Student: The target is single-stranded DNA-binding protein from Rhodobacterales.

Its sequence is: MLYTFAEFQIQGYVGRRTELGGGKVLKVSIAATDSWKDKDSGELRERTDWNTVTLFERSTAGFAWLKENLKPGDLVHVRGRIGESNYAKDGQTVYETSLTADRFAVVPVGKDG

The starting minibinder is: DKFDSPEFKSLLRKIIARVAELEQQAAAQGDPEGARVYRAIREQLERILNGESRNKQNNYPRMILMAAQAEKGGATELAAMLRELIRILQ

Computed backbone of the complex, before any changes:
Amino acid sequence: MLYTFAEFQIQGYVGRRTELGGGKVLKVSIAATDSWKDKDSGELRERTDWNTVTLFERSTAGFAWLKENLKPGDLVHVRGRIGESNYAKDGQTVYETSLTADRFAVVPVGKDG
Amino acid sequence: DKFDSPEFKSLLRKIIARVAELEQQAAAQGDPEGARVYRAIREQLERILNGESRNKQNNYPRMILMAAQAEKGGATELAAMLRELIRILQ
Repeated sequence: MLYTFAEFQIQGYVGRRTELGGGKVLKVSIAATDSWKDKDSGELRERTDWNTVTLFERSTAGFAWLKENLKPGDLVHVRGRIGESNYAKDGQTVYETSLTADRFAVVPVGKDG
Repeated sequence: DKFDSPEFKSLLRKIIARVAELEQQAAAQGDPEGARVYRAIREQLERILNGESRNKQNNYPRMILMAAQAEKGGATELAAMLRELIRILQ
């Protein structure tokens, strides 16, 4: 039997966090930002990709600590599963890609000097 | 040093005041997670103003994140002010 999987990895900065499901679900937006100098003007340019990752009390390692301590601006490294979620809208089922964290770690950063 | 310039400090103080307003507004509207975002921005900007954070290599990505957070939250004027602050440091 062949094992199959759909996985993702994100390293980025925490934006907004939202508690749902009576405190058993945490949705966290994560910014992955590129910056470069514009070749024509020399100005700093940037692009930020936002992804929302869902943490579950039952399946995300260290959930309780993260719920209490995760804050905007934290640098994080996340690994998890790509899947599909759905919801009802106007009598139709809408399907969306979901990112669910198995491991969600705050990366230590040095003190700003 | 550009962190000490009157232009930089004047704009920085204006930004801190605006972020503090947005922080209070989010809290009053029952959005404590939004208030946490603005608090994080305000606290970092206060560290810069107070001379506690002067390394450009660390501050550029933080300011880019702040501008992106403001934009995503619909605070487009704040995002524009933060981008101007970044320009002064270039």

All structures and binding outcomes here are computed, not measured.

With the starting design as the template, how does the binder compare after the substitution D31I?

Tutor: It is predicted to bind worse. D31, in a binder loop, forms a salt bridge with the target's R16. Isoleucine has no charge to pair with arginine, which may explain the loss, though the variant cannot be placed reliably on the target.

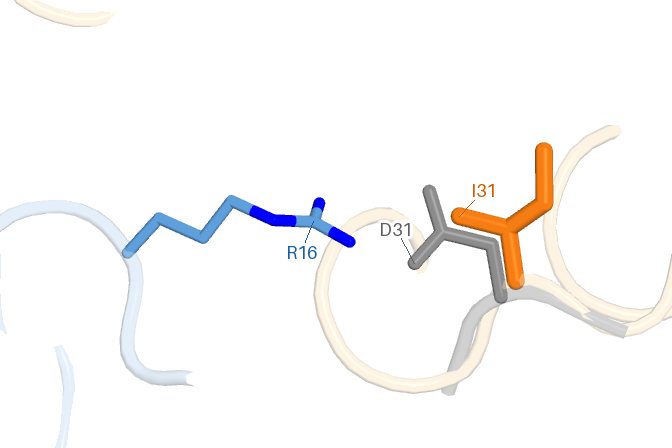
D31I laid onto the template's pose near target R16, with the old side chain gray, the new one orange and target residues blue. These views use one predicted model apiece and draw its polar contacts as dashes; the description keeps to bonds found in a majority of the models.

Student: How should the K72F variant be ranked against the template?

Tutor: Below it, by prediction. K72, on the binder's helix 3, rests against the target's W50, while the phenylalanine variant has no dependable pose. Lysine can lay its flexible chain and positive charge over an aromatic ring, and a rigid phenyl group may not reproduce that fit.

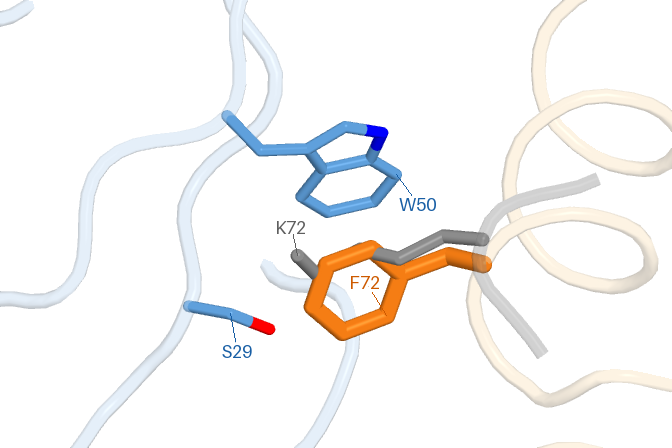
K72F with target S29 and W50.

Student: Is K72L a neutral change as far as binding goes?

Tutor: No, it is predicted to be detrimental. Again the template's contact with target W50 gives way to an uncertain placement. With both an aromatic and an aliphatic replacement falling short, lysine's reach or charge probably matters more than hydrophobicity.

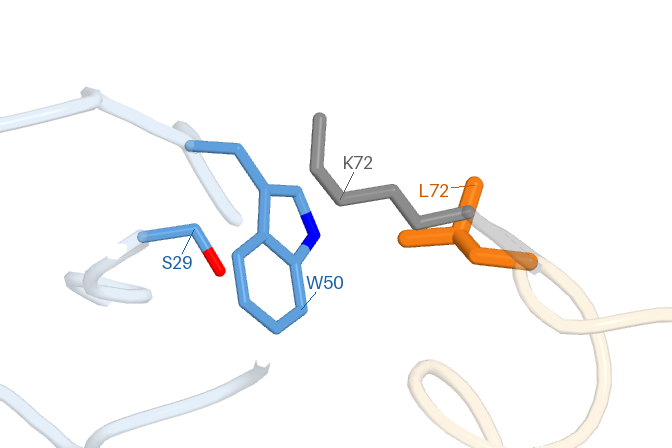
K72L with target S29 and W50.

Student: Following E33F, how does the binder compare with the template?

Tutor: Its modelled binding is worse. E33, on binder helix 2, lies against the target's R16 and R17 and pairs with the charge of R17, despite sitting near the target's acidic E19. The variant's pose is unresolved, but a bulky nonpolar ring plausibly suits this charged patch poorly.

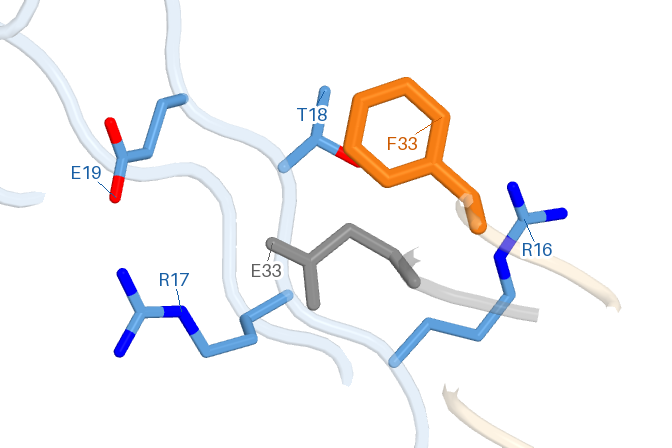
E33F with target R16, R17, T18 and E19.

Student: Where does the R62N variant rank?

Tutor: Below the template in predicted binding. R62, on binder helix 3, only grazes the target's D112, and no trustworthy arrangement emerges with asparagine. Losing a positive charge near an aspartate could matter, but so faint a contact explains little.

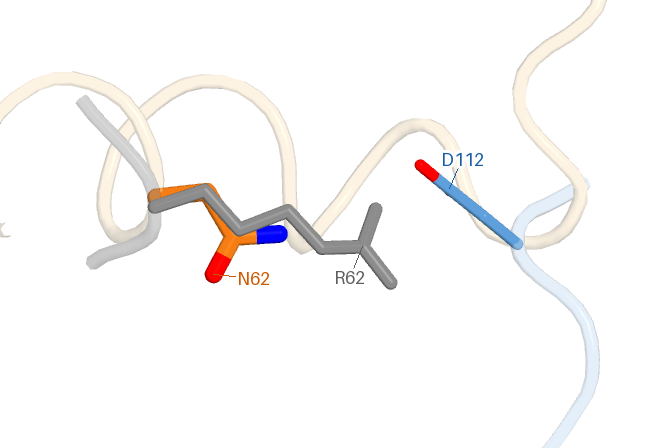
R62N laid onto the template's pose near target D112.

Student: Is Q69F neutral?

Tutor: No, it brings a large predicted benefit and becomes the template. On binder helix 3, both glutamine and phenylalanine touch the target's W50, but the ring probably gives tryptophan a better nonpolar partner. Binder P61 also gains contact with target Y13, and binder L65 with W50. Meanwhile, binder E33 loses both its salt bridge to target R17 and its closeness to target E19, and binder R36 leaves target P72.

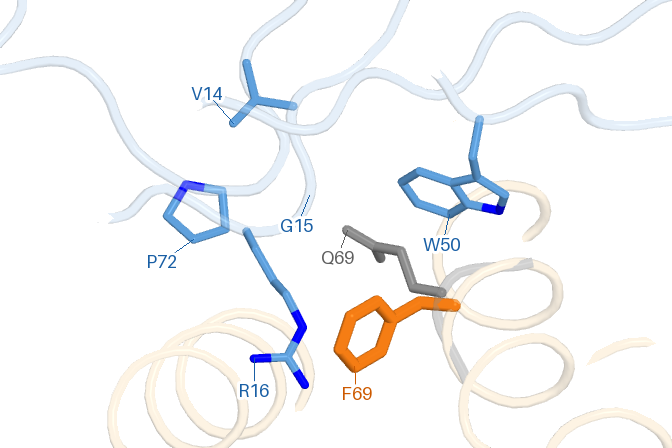
Q69F with target V14, G15, R16, W50 and P72.

Student: How does adding R47Y compare with this template?

Tutor: It is expected to bind better, and it is carried forward. R47, on binder helix 2, makes a salt bridge with target D112. Tyrosine instead hydrogen-bonds to D112 and to the backbone of target K111, and leans against K111 too. A ring with a hydroxyl may suit this loop by combining packing with polar bonds.

The pose also shifts, so the gain may not be purely local. The earlier contacts of binder E33 and R36 return, while those just gained by binder P61 and L65 disappear.

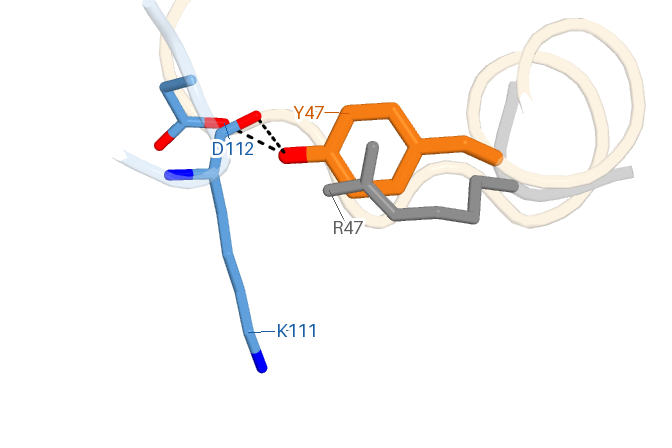
R47Y with target K111 and D112, the old binder laid onto the new pose.

Student: How should the R36E variant be ranked?

Tutor: Far below the template in the predictions. R36, on binder helix 2, sits near the like charge of target R17, yet it lies against R17 and target P72 and hydrogen-bonds to the backbone of target L70. Glutamate keeps only the P72 contact, and binder E33 loses its hold on R17. These losses seem to outweigh new contacts from binder Y47 and R62 to target D112 and G110, respectively.

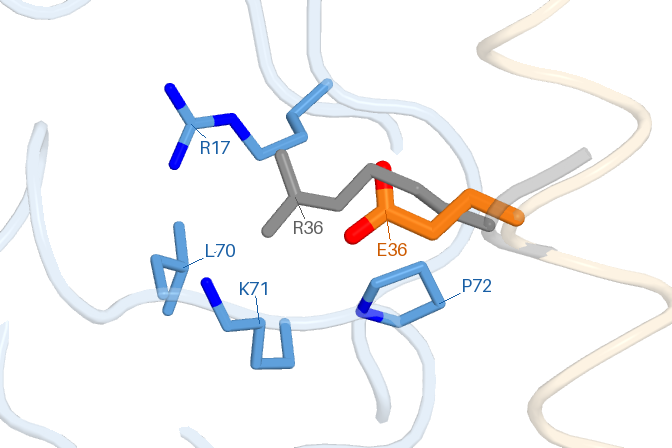
R36E with target R17, L70, K71 and P72.

Student: Is R54H a neutral change?

Tutor: No, it is computed to be detrimental. R54, in a binder loop, just brushes target D112, and histidine makes no lasting contact. Binder Y47 also stops resting on target K111, and binder N58 and R62 lose hydrogen bonds to the target backbone at D112 and K111. The cost may therefore be indirect.

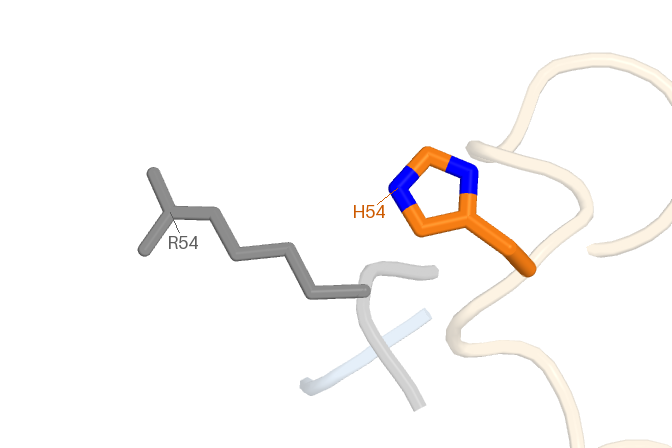
R54H, with the old binder laid onto the new pose and no target residue near enough to draw.

Student: Following G34Y, how does binding compare?

Tutor: It is predicted to be far worse. G34, on binder helix 2, lies at the edge of contact with target R16, and the tyrosine variant finds no convincing pose. Glycine has no side chain, so a large ring may simply lack room here.

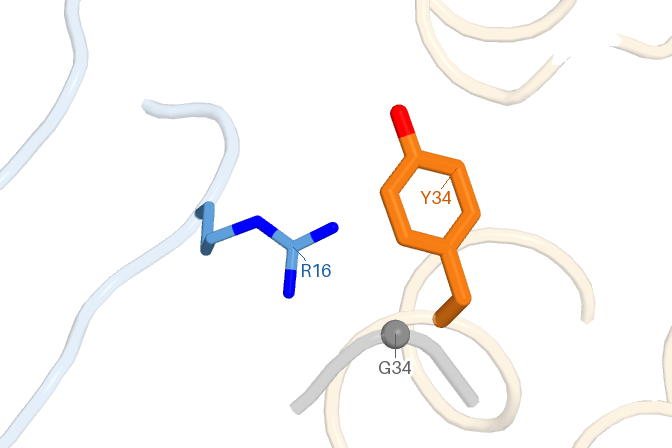
G34Y with target R16.

Student: Where does E33Q stand against the template?

Tutor: Far below it, as modelled. Glutamine is about the size of binder E33 but cannot form its salt bridge with target R17, and the variant's placement is uncertain. Together with E33F, this suggests that the negative charge matters in these templates.

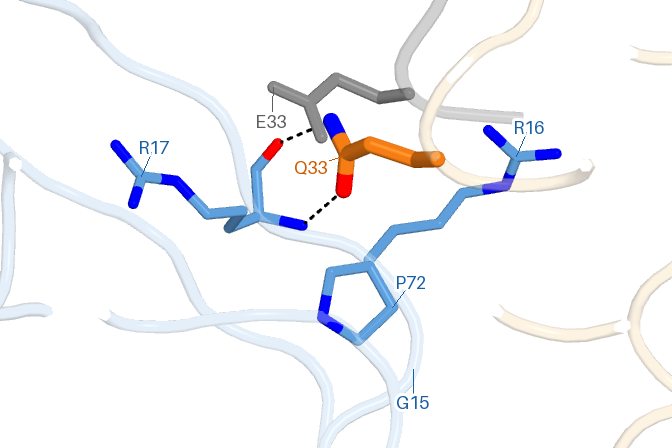
E33Q with target G15, R16, R17 and P72.

Student: Is L65F neutral for binding?

Tutor: No, it is predicted to be beneficial, and it joins the template. On binder helix 3, leucine touches target Y13, whereas phenylalanine reaches the target's Y13, V14, G15, A31, W50 and G73. The larger ring probably covers this strand surface more fully.

The pose shifts, bringing binder V37 against target G15, and binder P61 and R62 against Y13. Binder E33 loses its salt bridge to target R17, so that pairing is apparently dispensable in this pose. Like charges also separate: binder E33 from target E19, and binder R36 from R17.

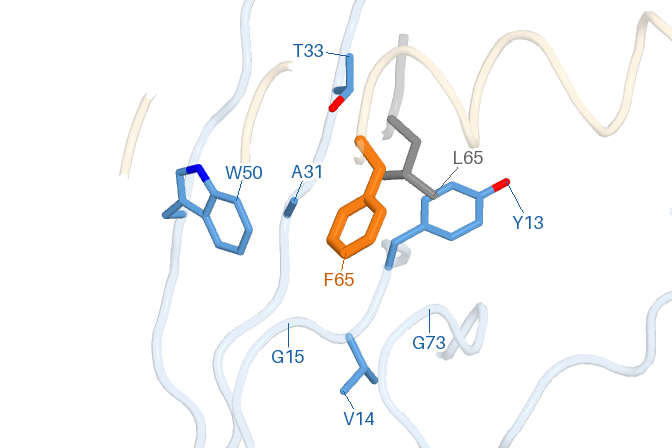
L65F with target Y13, V14, G15, A31, T33, W50 and G73.

Student: How does the binder compare after S53R?

Tutor: It is expected to bind comparably, so the template stays. S53, in a binder loop, skims target D112 and G113. Arginine settles against G113, while binder R62 loses contact with target Y13, perhaps an even trade.

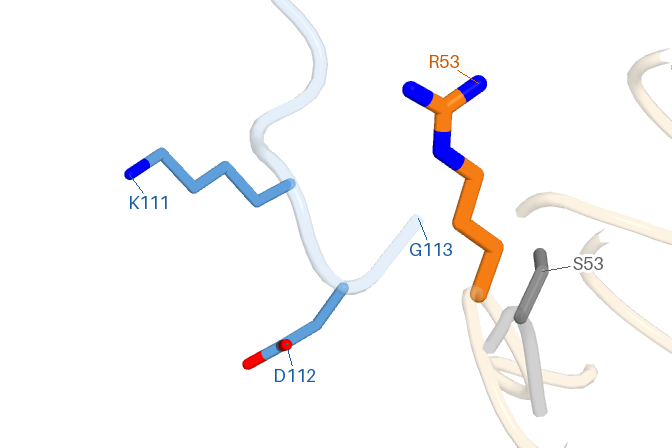
S53R with target K111, D112 and G113.

Student: How should the binder's G73E variant be ranked?

Tutor: Above the template in predicted binding, so it takes over. The glycine, on binder helix 3, has no consistent contact with the target, while glutamate forms a salt bridge with target R16. No other contacts change, making this charge pair the likely reason.

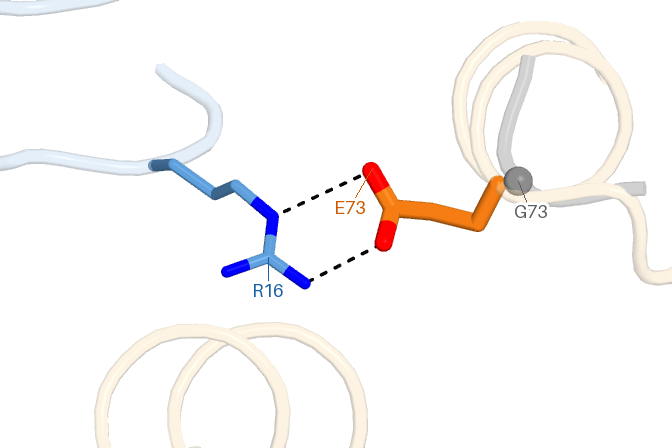
Binder G73E with target R16.

Student: Is N55K a neutral substitution?

Tutor: Yes, it is predicted to be neutral and is not kept. N55, in a binder loop, has only glancing contact with target D112 and G113. Lysine lies against D112 without forming a salt bridge, which may be why the opposite charge adds little.

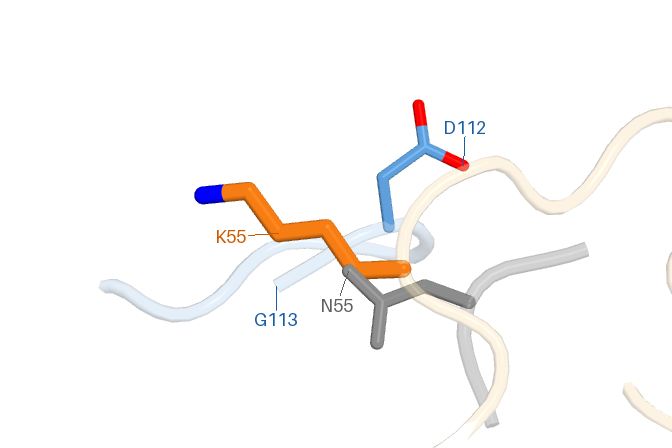
N55K with target D112 and G113.

Student: Following R54Y, how does the binder compare with the template?

Tutor: Its computed binding is comparable, and the template is unchanged. Where the binder's loop arginine hardly reaches target D112, tyrosine rests on it, and binder Y47 gains a hydrogen bond to D112. Those contacts bring no clear advantage. Since tyrosine is tolerated, lost charge alone is unlikely to explain R54H, although the templates differ.

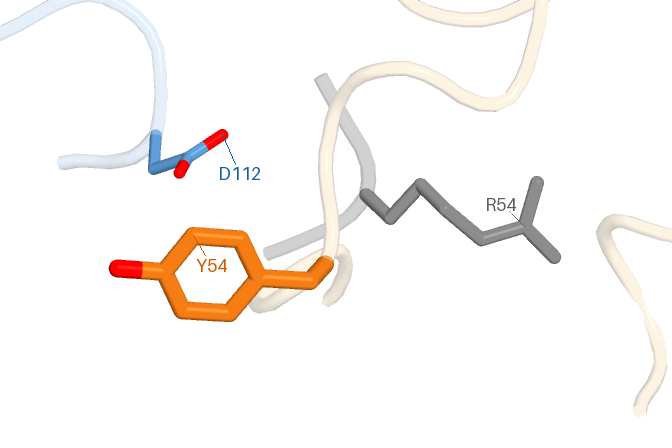
R54Y with target D112.

Student: Where does the E73R variant rank?

Tutor: Far below the template, by prediction. Binder E73 pairs with target R16, and with arginine there the complex has no reliable pose. Repulsion is a reasonable inference, fitting the order at this helix 3 position: negative glutamate is favored over glycine, and positive arginine is strongly disfavored.

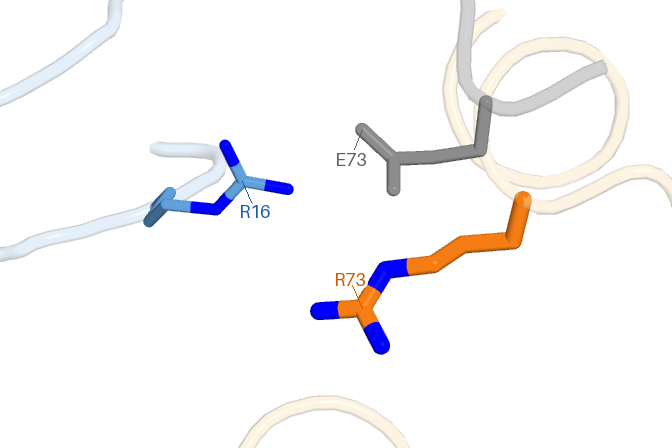
Binder E73R with target R16.

Student: Which design ranks best overall?

Tutor: The one carrying R47Y+L65F+Q69F+G73E. It is predicted to bind far better than the start, and its interface is modelled with confidence.

Its sequence is: DKFDSPEFKSLLRKIIARVAELEQQAAAQGDPEGARVYRAIREQLEYILNGESRNKQNNYPRMIFMAAFAEKEGATELAAMLRELIRILQ

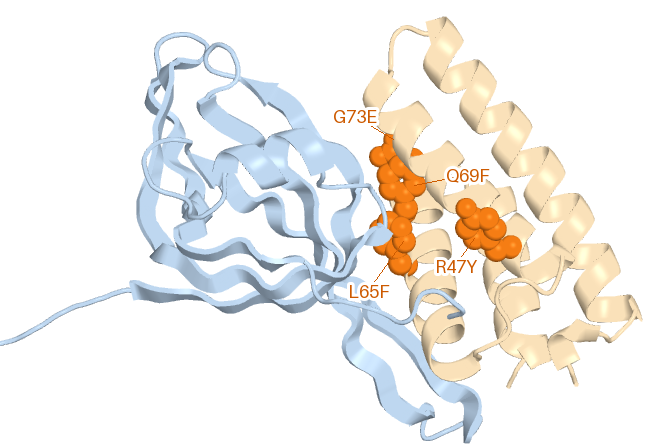
The final complex, with the target pale blue, the binder pale orange and the side chains of R47Y+L65F+Q69F+G73E as orange spheres.

Student: What does this target want from a binder?

Tutor: The predictions favor aromatic packing on the target's strands around Y13 and W50, with acidic partners for its R16. Binder helix 3 carries much of this. F65 spreads across the strands, F69 meets W50, and P61, I64 and A68 extend the packing. At binder position 72, also against W50, lysine is preferred to phenylalanine or leucine.

Binder D31 and E73 supply the negative charges for target R16. On binder helix 2, E33 lies against target R17, and the small nonpolar V37 and A40 cover target P72.

The target's loop around D112 offers less dependable gains. Binder N58 and R62 touch it in the final model, but extra contacts from binder positions 53 to 55 bring no predicted improvement. Binder Y47 helps when introduced, although it is not among the final model's main contacts.

On the binder, the predictions argue against removing the acids at 31 and 33, putting a bulky ring at 34, reversing the charge at 36 or 73, and replacing R54 with histidine or R62 with asparagine.